# Side-chain replacements in a minibinder against a Myroides 3'-5' exonuclease

The starting design was a 67-residue minibinder with three helices, set against a 3'-5' exonuclease from Myroides. All structures and outcomes here were computed, not measured, and real binding may differ.

Target sequence: MNSFVALDFETANQHRSSVCSIGLVFVENRQIVDKYYELIKPTPNFYSYWNTKVHGLTERDTARAEEFPEIWDYLRMRIKDLPLVAHNSAFDQSCLKAVLASYNLPIHQNPFYCTFRKSKQVFPTLPNHKLNTVSEYLGFTLDNHHHALADAEACAHIALHVF

Starting binder: DEDEDEDEDEDELEAKAPEYAAVMPELDAEIAEAKASPNGPEEVARLESRPLYRKFWRWLRNFMSLR

Predicted structure:
């Protein structure tokens, strides 16, 4: 896999559609060529105490953010048909499906690959395969865990080792 | 210590997600009420020490920590 897009979402509440930030790292010919970060006004537009406890984002942070359709329209042109990669891709894929459905937008066609599952196969002796454990093992320092771009960067580095 | 836990099966964490998502509104409402009380921080800490809250937080940390 020489070209792909590493993706991370953060969500505002229990609804998978409630994406409130997105981070993307574009890899072309096994090189990181671009990075993207955006706040998203979530849908439904409220924050659970628990989600904020994880990532620190609140209603104030996304009050003036665009909604997902405007952001996605731009991003589709850059992602095209490239593979999407996420650490525990089942979560991020479910978020993407849910937010697209909530706005009556077409489902994505991109294949999803999971660095969590792949890392379990490639590095079976690690004590766990959480994003920070695997990325630090590979020499990438994850200083801002649960920030969507920082997490997508770590995911991209893992993907370059395991795919 | 929660940070030292071994990998949980990602399918098992995902399978429990609907159950925990269903209780989140009630937990959020209890936290909001505690924050509004005269001793807000102490009341929030007391709620977070309850077994249900600790179990929920352990699940959420593991689920979100995969990423």
């Amino acid at each position: 896999m020489n070209s792909f897009v590493a993706l991370d979402f953060e969500t505002a509440n229990q609804h998978r559609s409630s994406v409130c930030s997105i981070g993307l790292v574009f890899v072309e010919n096994r090189q990181i060529v671009d990075k993207y970060y955006e706040l998203i006004k979530p849908t439904p537009n409220f924050y659970s105490y628990w989600n904020t406890k994880v990532h620190g984002l609140t209603e104030r942070d996304t009050a003036r953010a665009e909604e997902f359709p405007e952001i996605w329209d731009y991003l589709r042109m850059r992602i095209k048909d490239l593979p999407l990669v996420a650490h525990n891709s089942a979560f991020d894929q479910s978020c993407l499906k849910a937010v697209l459905a909530s706005y009556n937008l077409p489902i994505h066609q991109n294949p999803f690959y999971c660095t969590f599952r792949k890392s379990k196969q490639v590095f079976p002796t690690l004590p766990n395969h959480k994003l920070n454990t695997v990325s630090e093992y590979l020499g990438f320092t994850l200083d801002n865990h649960h920030h969507a771009l920082a997490d997508a960067e770590a995911c991209a580095h893992i993907a370059l080792h395991v795919f | 210590d929660e940070d030292e836990d071994e990998d949980e099966d990602e399918d098992e964490l995902e399978a429990k997600a609907p159950e925990y998502a269903a209780v989140m509104p009630e937990l959020d409402a209890e936290i909001a009420e505690a924050k509004a009380s005269p001793n807000g921080p102490e009341e929030v800490a007391r709620l977070e020490s309850r077994p249900l809250y600790r179990k929920f937080w352990r699940w959420l940390r593991n689920f979100m920590s995969l990423r």

The binder's first helix ran from the target's F116, R117 and H129, past Q14, to S48, Y49 and W50. From the second helix, E48 reached the target's Y49 and K53. The third laid Y53, F56, W57 and L60 against the target's W50, and the terminal R67 formed salt bridges with the target's D8 and E10.

Each step altered the parent sequence, meaning the best design up to that point.

## Step 1: D3→E/F56→H

Carrying D3→E/F56→H, the binder formed a predicted interaction about as strong as that of the parent sequence. Position 3, in the N-terminal loop, made no lasting contact with either acid. In the third helix, histidine rested on the target's W50 as phenylalanine had. Neither replacement was kept.

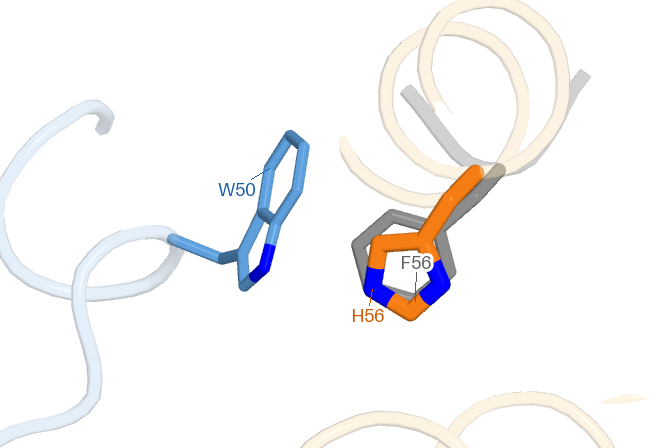
F56→H beside the target's W50, with the old side chain gray, the new one orange and the target blue. The close-ups each come from a single predicted structure, whose polar contacts are dashed; the text follows the consensus of the predictions, so the two can differ.

## Step 2: F56→H

Predicted binding after F56→H alone was about the same. The smaller, more polar ring again lay against the target's W50, suggesting that either flat side chain could serve here. The parent sequence stayed unchanged.

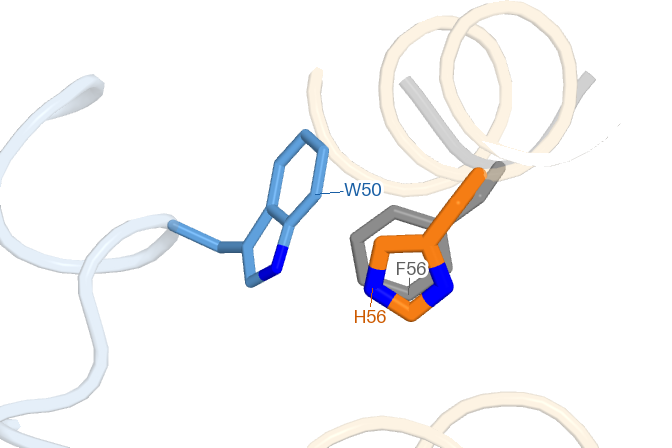
F56→H with the target's W50.

## Step 3: E14→P

With E14→P, modelled recognition of the target improved. This first-helix glutamate had formed a salt bridge with the target's R16, whereas proline had no steady partner. Nearby, the binder's D7 lost contacts with the target's F116, N128 and the H129 backbone, while the binder's E10 gained contact with N128 and hydrogen bonds to H129. Proline restricts the backbone and may have repositioned this acidic stretch. The replacement was carried forward.

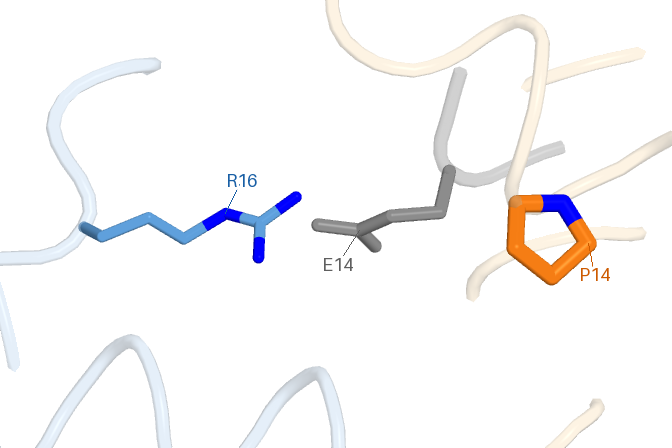
E14→P with the target's R16.

## Step 4: S65→D

What S65→D produced was essentially unaltered predicted binding. Near the end of the third helix, aspartate retained serine's contact with the target's K130, touched H145 and hydrogen-bonded to H146. The backbone bond to the target's L131 passed from binder position 65 to L66. The binder's R67 gained a salt bridge to the target's D92 but left its E10 and H87. Gains and losses apparently balanced, and the replacement was not kept.

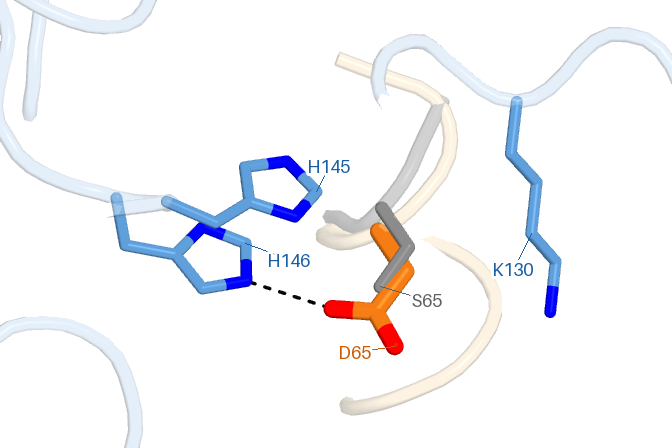
S65→D with the target's K130, H145 and H146.

## Step 5: K35→N/E48→D

The K35→N/E48→D variant's predicted grip was far looser than before. In the first helix, asparagine gave up lysine's contact with the target's Y49. In the second, aspartate preserved glutamate's bonds to the target's Y49 and K53. The binder's E10 also lost its hold on the target's N128 and H129. These losses may have outweighed small gains elsewhere, but neither replacement could be singled out, and both were dropped.

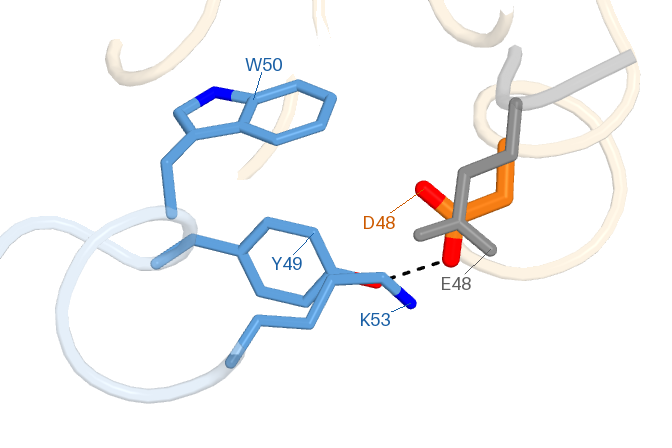
E48→D with the target's Y49, W50 and K53.

## Step 6: M24→Q

The binder bearing M24→Q was predicted to stick worse than the parent sequence. Glutamine kept this first-helix position against the target's Q14 and added hydrogen bonds to S48 and N51. Farther away, however, the binder's E10 released the target's N128 and H129, which may have cost more than the new bonds supplied. The variant was set aside.

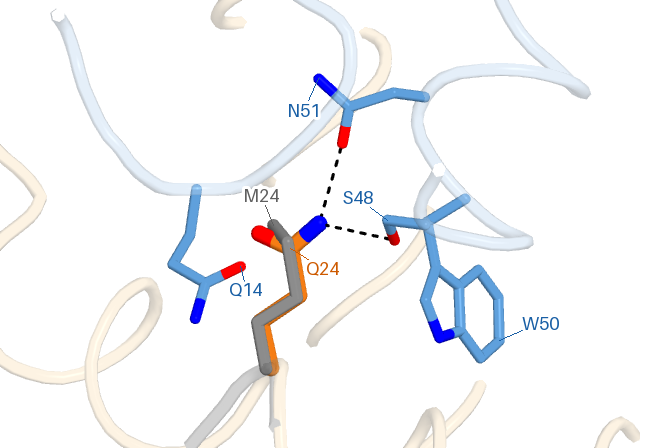
M24→Q with the target's Q14, S48, W50 and N51.

## Step 7: I31→M/K35→A

Carrying I31→M/K35→A, the binder formed a weaker modelled interaction than the parent sequence. Both first-helix residues had rested on the target's Y49. Methionine kept that contact and extended to W50, but alanine no longer reached the ring. As in step 5, the loss of lysine's long aliphatic stem was a plausible cause, though not an isolated one. The pair was discarded.

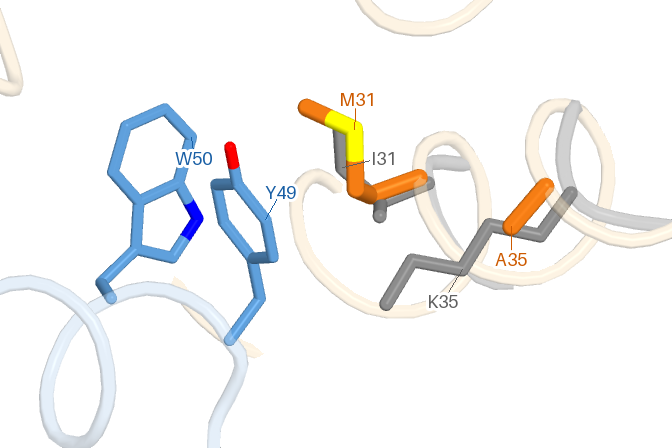
I31→M/K35→A with the target's Y49 and W50.

## Step 8: E10→F/L27→P/E48→L

Predicted binding after E10→F/L27→P/E48→L was far weaker. The variant could not be placed reliably on the target, so its contacts were unknown. The binder's E10 had hydrogen-bonded to the target's H129, L27 had lain against W50, and E48 had bonded to Y49 and K53. Nonpolar side chains cannot reproduce those polar bonds, and proline may have distorted the first helix. None was kept.

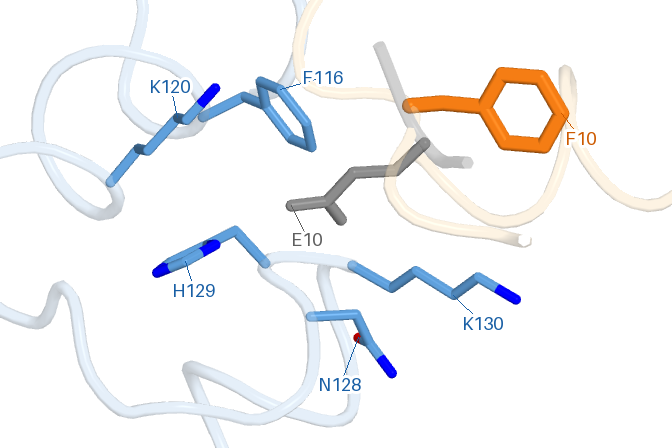
E10→F with the target's F116, K120, N128, H129 and K130.

## Step 9: L60→F/M64→E/S65→D

With L60→F/M64→E/S65→D, all in the third helix, predicted recognition improved. Phenylalanine retained leucine's contacts with the target's W50 and V54 and also reached N51. Glutamate stayed against V54, although its charge lay close to the like charge of the target's E10. Aspartate again hydrogen-bonded to the target's H146.

Since S65→D alone had been neutral, the gain presumably involved the other replacements, perhaps through the fuller packing of the aromatic ring. All three entered the parent sequence.

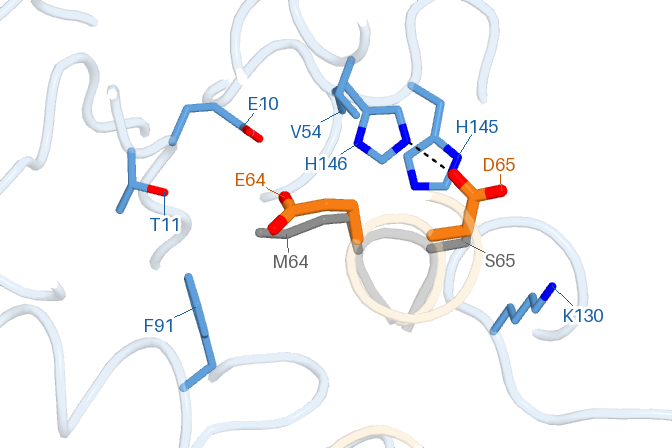
S65→D and M64→E with the target's E10, T11, V54, F91, K130, H145 and H146.

## Step 10: K35→R/E48→K/N62→H

What K35→R/E48→K/N62→H produced was weaker predicted binding. Arginine only grazed the target's Y49. Lysine at 48 still lay against that ring but lost the hydrogen bond to it and the salt bridge to the target's K53, whose charge it now shared. In the third helix, histidine lost asparagine's hydrogen bond to the target's K130. Any of these could have contributed, and none was retained.

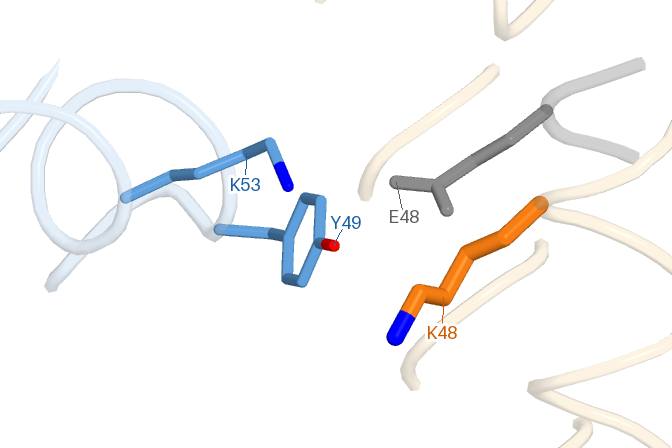
E48→K with the target's Y49 and K53.

## Step 11: A21→S/Y53→Q/D65→S

The A21→S/Y53→Q/D65→S variant's modelled grip was much looser. Serine at 21, like alanine, hardly met the target's Q14. Glutamine at 53 surrendered most of tyrosine's contact with the target's W50, and serine at 65 traded the H146 hydrogen bond for a backbone bond to L131. Serine and aspartate had performed alike in step 4, so suspicion fell mainly, without proof, on the missing aromatic ring. The parent sequence was retained.

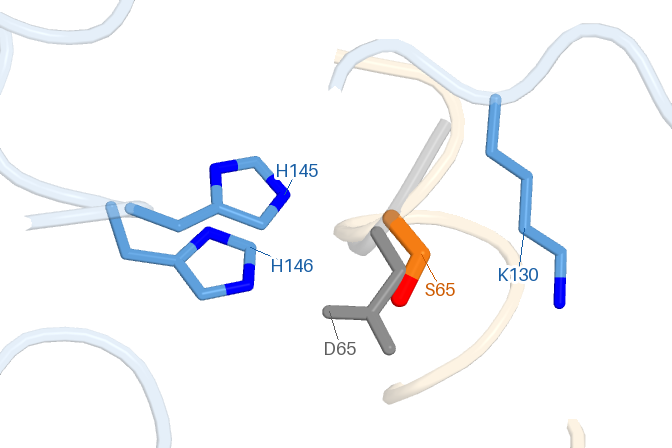
D65→S with the target's K130, H145 and H146.

## Step 12: D28→P/Y53→A

The binder bearing D28→P/Y53→A was expected to stick far worse than the parent sequence. In the first helix, D28 had hydrogen-bonded to the target's S48 and the backbone of Y49; proline did neither and may have strained the helix. Alanine at 53 scarcely reached the target's W50, and the binder's M24 lost contact with Q14 and W50. Both replacements were dropped.

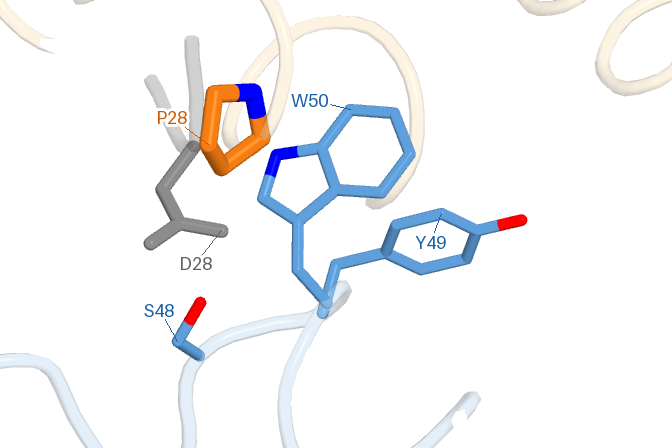
D28→P with the target's S48, Y49 and W50.

## Step 13: E48→G/D65→Q

Carrying E48→G/D65→Q, the binder formed a far weaker predicted interaction than the parent sequence. Glycine abandoned the target's Y49 and K53, and may also have loosened the second helix. Glutamine at 65 exchanged the hydrogen bond to the target's H146 for one to K130. The wholesale loss at position 48 seemed the likelier cause. Neither was carried forward.

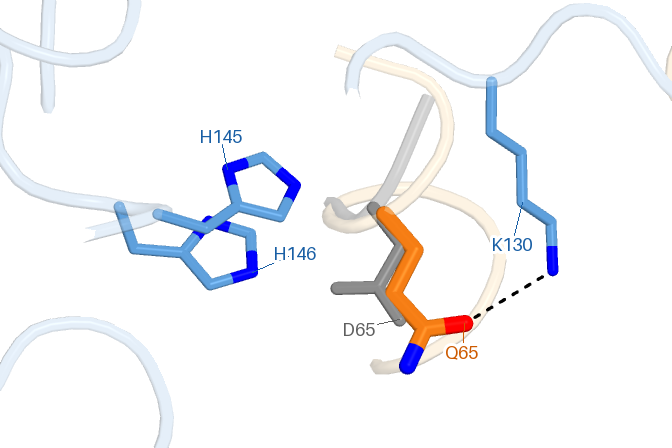
D65→Q with the target's K130, H145 and H146.

## Step 14: P14→I/M24→Q

Predicted binding after P14→I/M24→Q was stronger. Proline had only brushed the target's N88, whereas isoleucine settled against F116, a suitable partner for a branched hydrocarbon. Glutamine gave up methionine's contact with the target's W50 and again hydrogen-bonded to S48 and N51.

Unlike in step 6, the binder's E10 held on to the target's N128 and H129. Isoleucine may have steadied that region, but it was never tested alone, and the third helix had also changed since then. Both replacements were adopted.

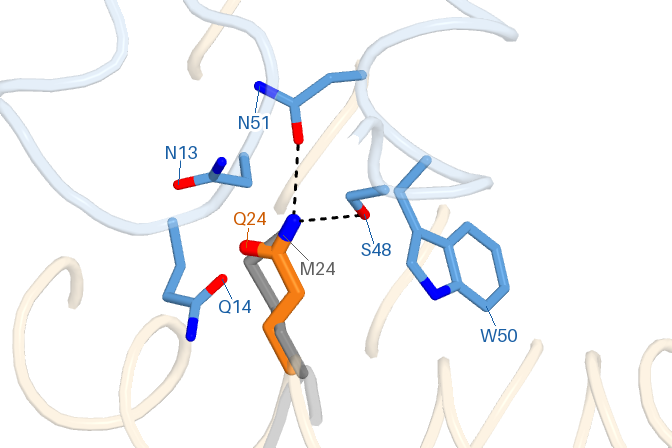
M24→Q with the target's N13, Q14, S48, W50 and N51.

## Step 15: A21→Y/D28→Y

With A21→Y/D28→Y, computed recognition deteriorated sharply. Tyrosine at 21 made fuller contact with the target's Q14, and tyrosine at 28 spread over F46, Y47 and S48. Aspartate's hydrogen bonds to S48 and Y49 disappeared, as did the bond from the binder's N62 to the target's K130. Added surface apparently could not replace those polar links, and the pair was rejected.

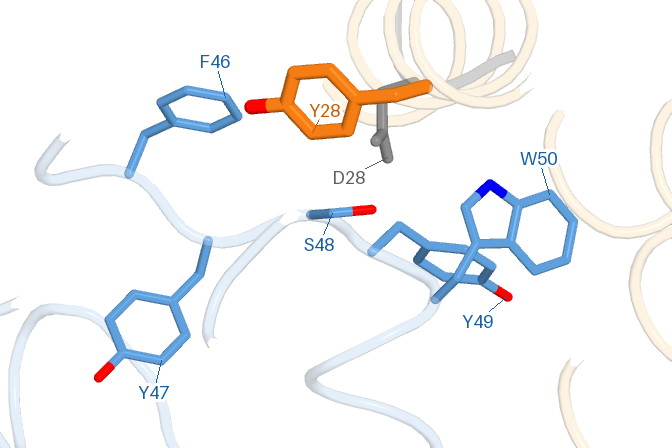
D28→Y with the target's F46, Y47, S48, Y49 and W50.

## Step 16: D28→A/F56→Y

What D28→A/F56→Y produced was much weaker predicted binding. Tyrosine lay on the target's W50 as phenylalanine had, but alanine could not make aspartate's hydrogen bonds. The binder's K35 and N62 also lost their respective partners, the target's Y49 and K130. Position 56 had tolerated another ring earlier, which pointed toward the loss of D28. Neither replacement was kept.

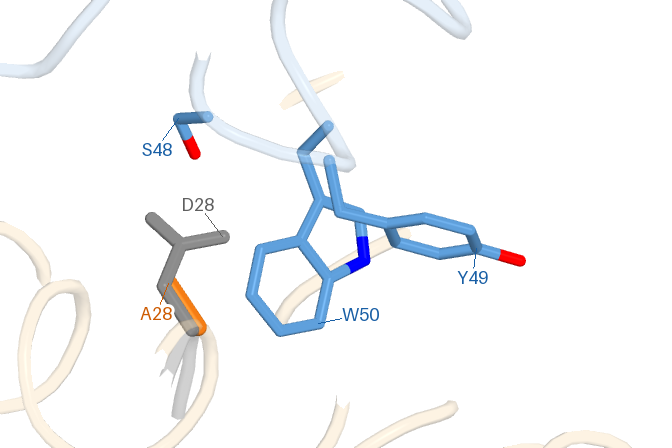
D28→A with the target's S48, Y49 and W50.

## The resulting design

The best design came from step 14 and differed from the start by E14→I/M24→Q/L60→F/M64→E/S65→D. Its predicted binding was far stronger than that of the starting design, and its interface was modelled with confidence.

Final binder: DEDEDEDEDEDELIAKAPEYAAVQPELDAEIAEAKASPNGPEEVARLESRPLYRKFWRWFRNFEDLR

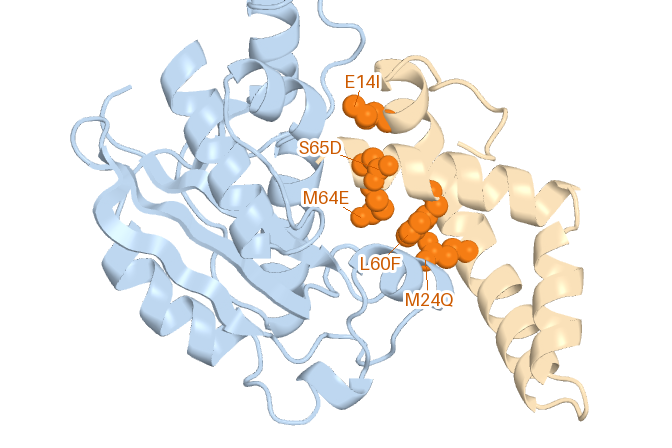
The final complex, with the target pale blue, the binder pale orange and the side chains that differ from the start as orange spheres.

## What the target wants from a binder

The predictions favored nonpolar and aromatic cover for the target's Y49 and W50. Binder I31 and K35 covered the tyrosine, while L27, Y53, F56, W57 and F60 surrounded the tryptophan; histidine also served at 56. Beside this patch, they favored aspartate at binder position 28, bonding to the target's S48 and Y49 backbone, and glutamate at 48, bonding to Y49 and K53.

Elsewhere, the favored design held binder E10 against the target's N128 and H129, I14 against F116, and R67 against the acidic D8 and E10, although R67 was never varied. Glutamine at binder position 24 helped or was tolerated only in a later combination, and position 65 accepted serine or aspartate.

The predictions argued against removing the acids at binder positions 28 and 48, shortening K35 or E48, stripping the ring from Y53, and placing proline at 27 or 28. Those changes were all made in combination, so their individual costs remain inferences. New contacts were not enough in themselves: the predictions favored them only where the established anchors stayed in place.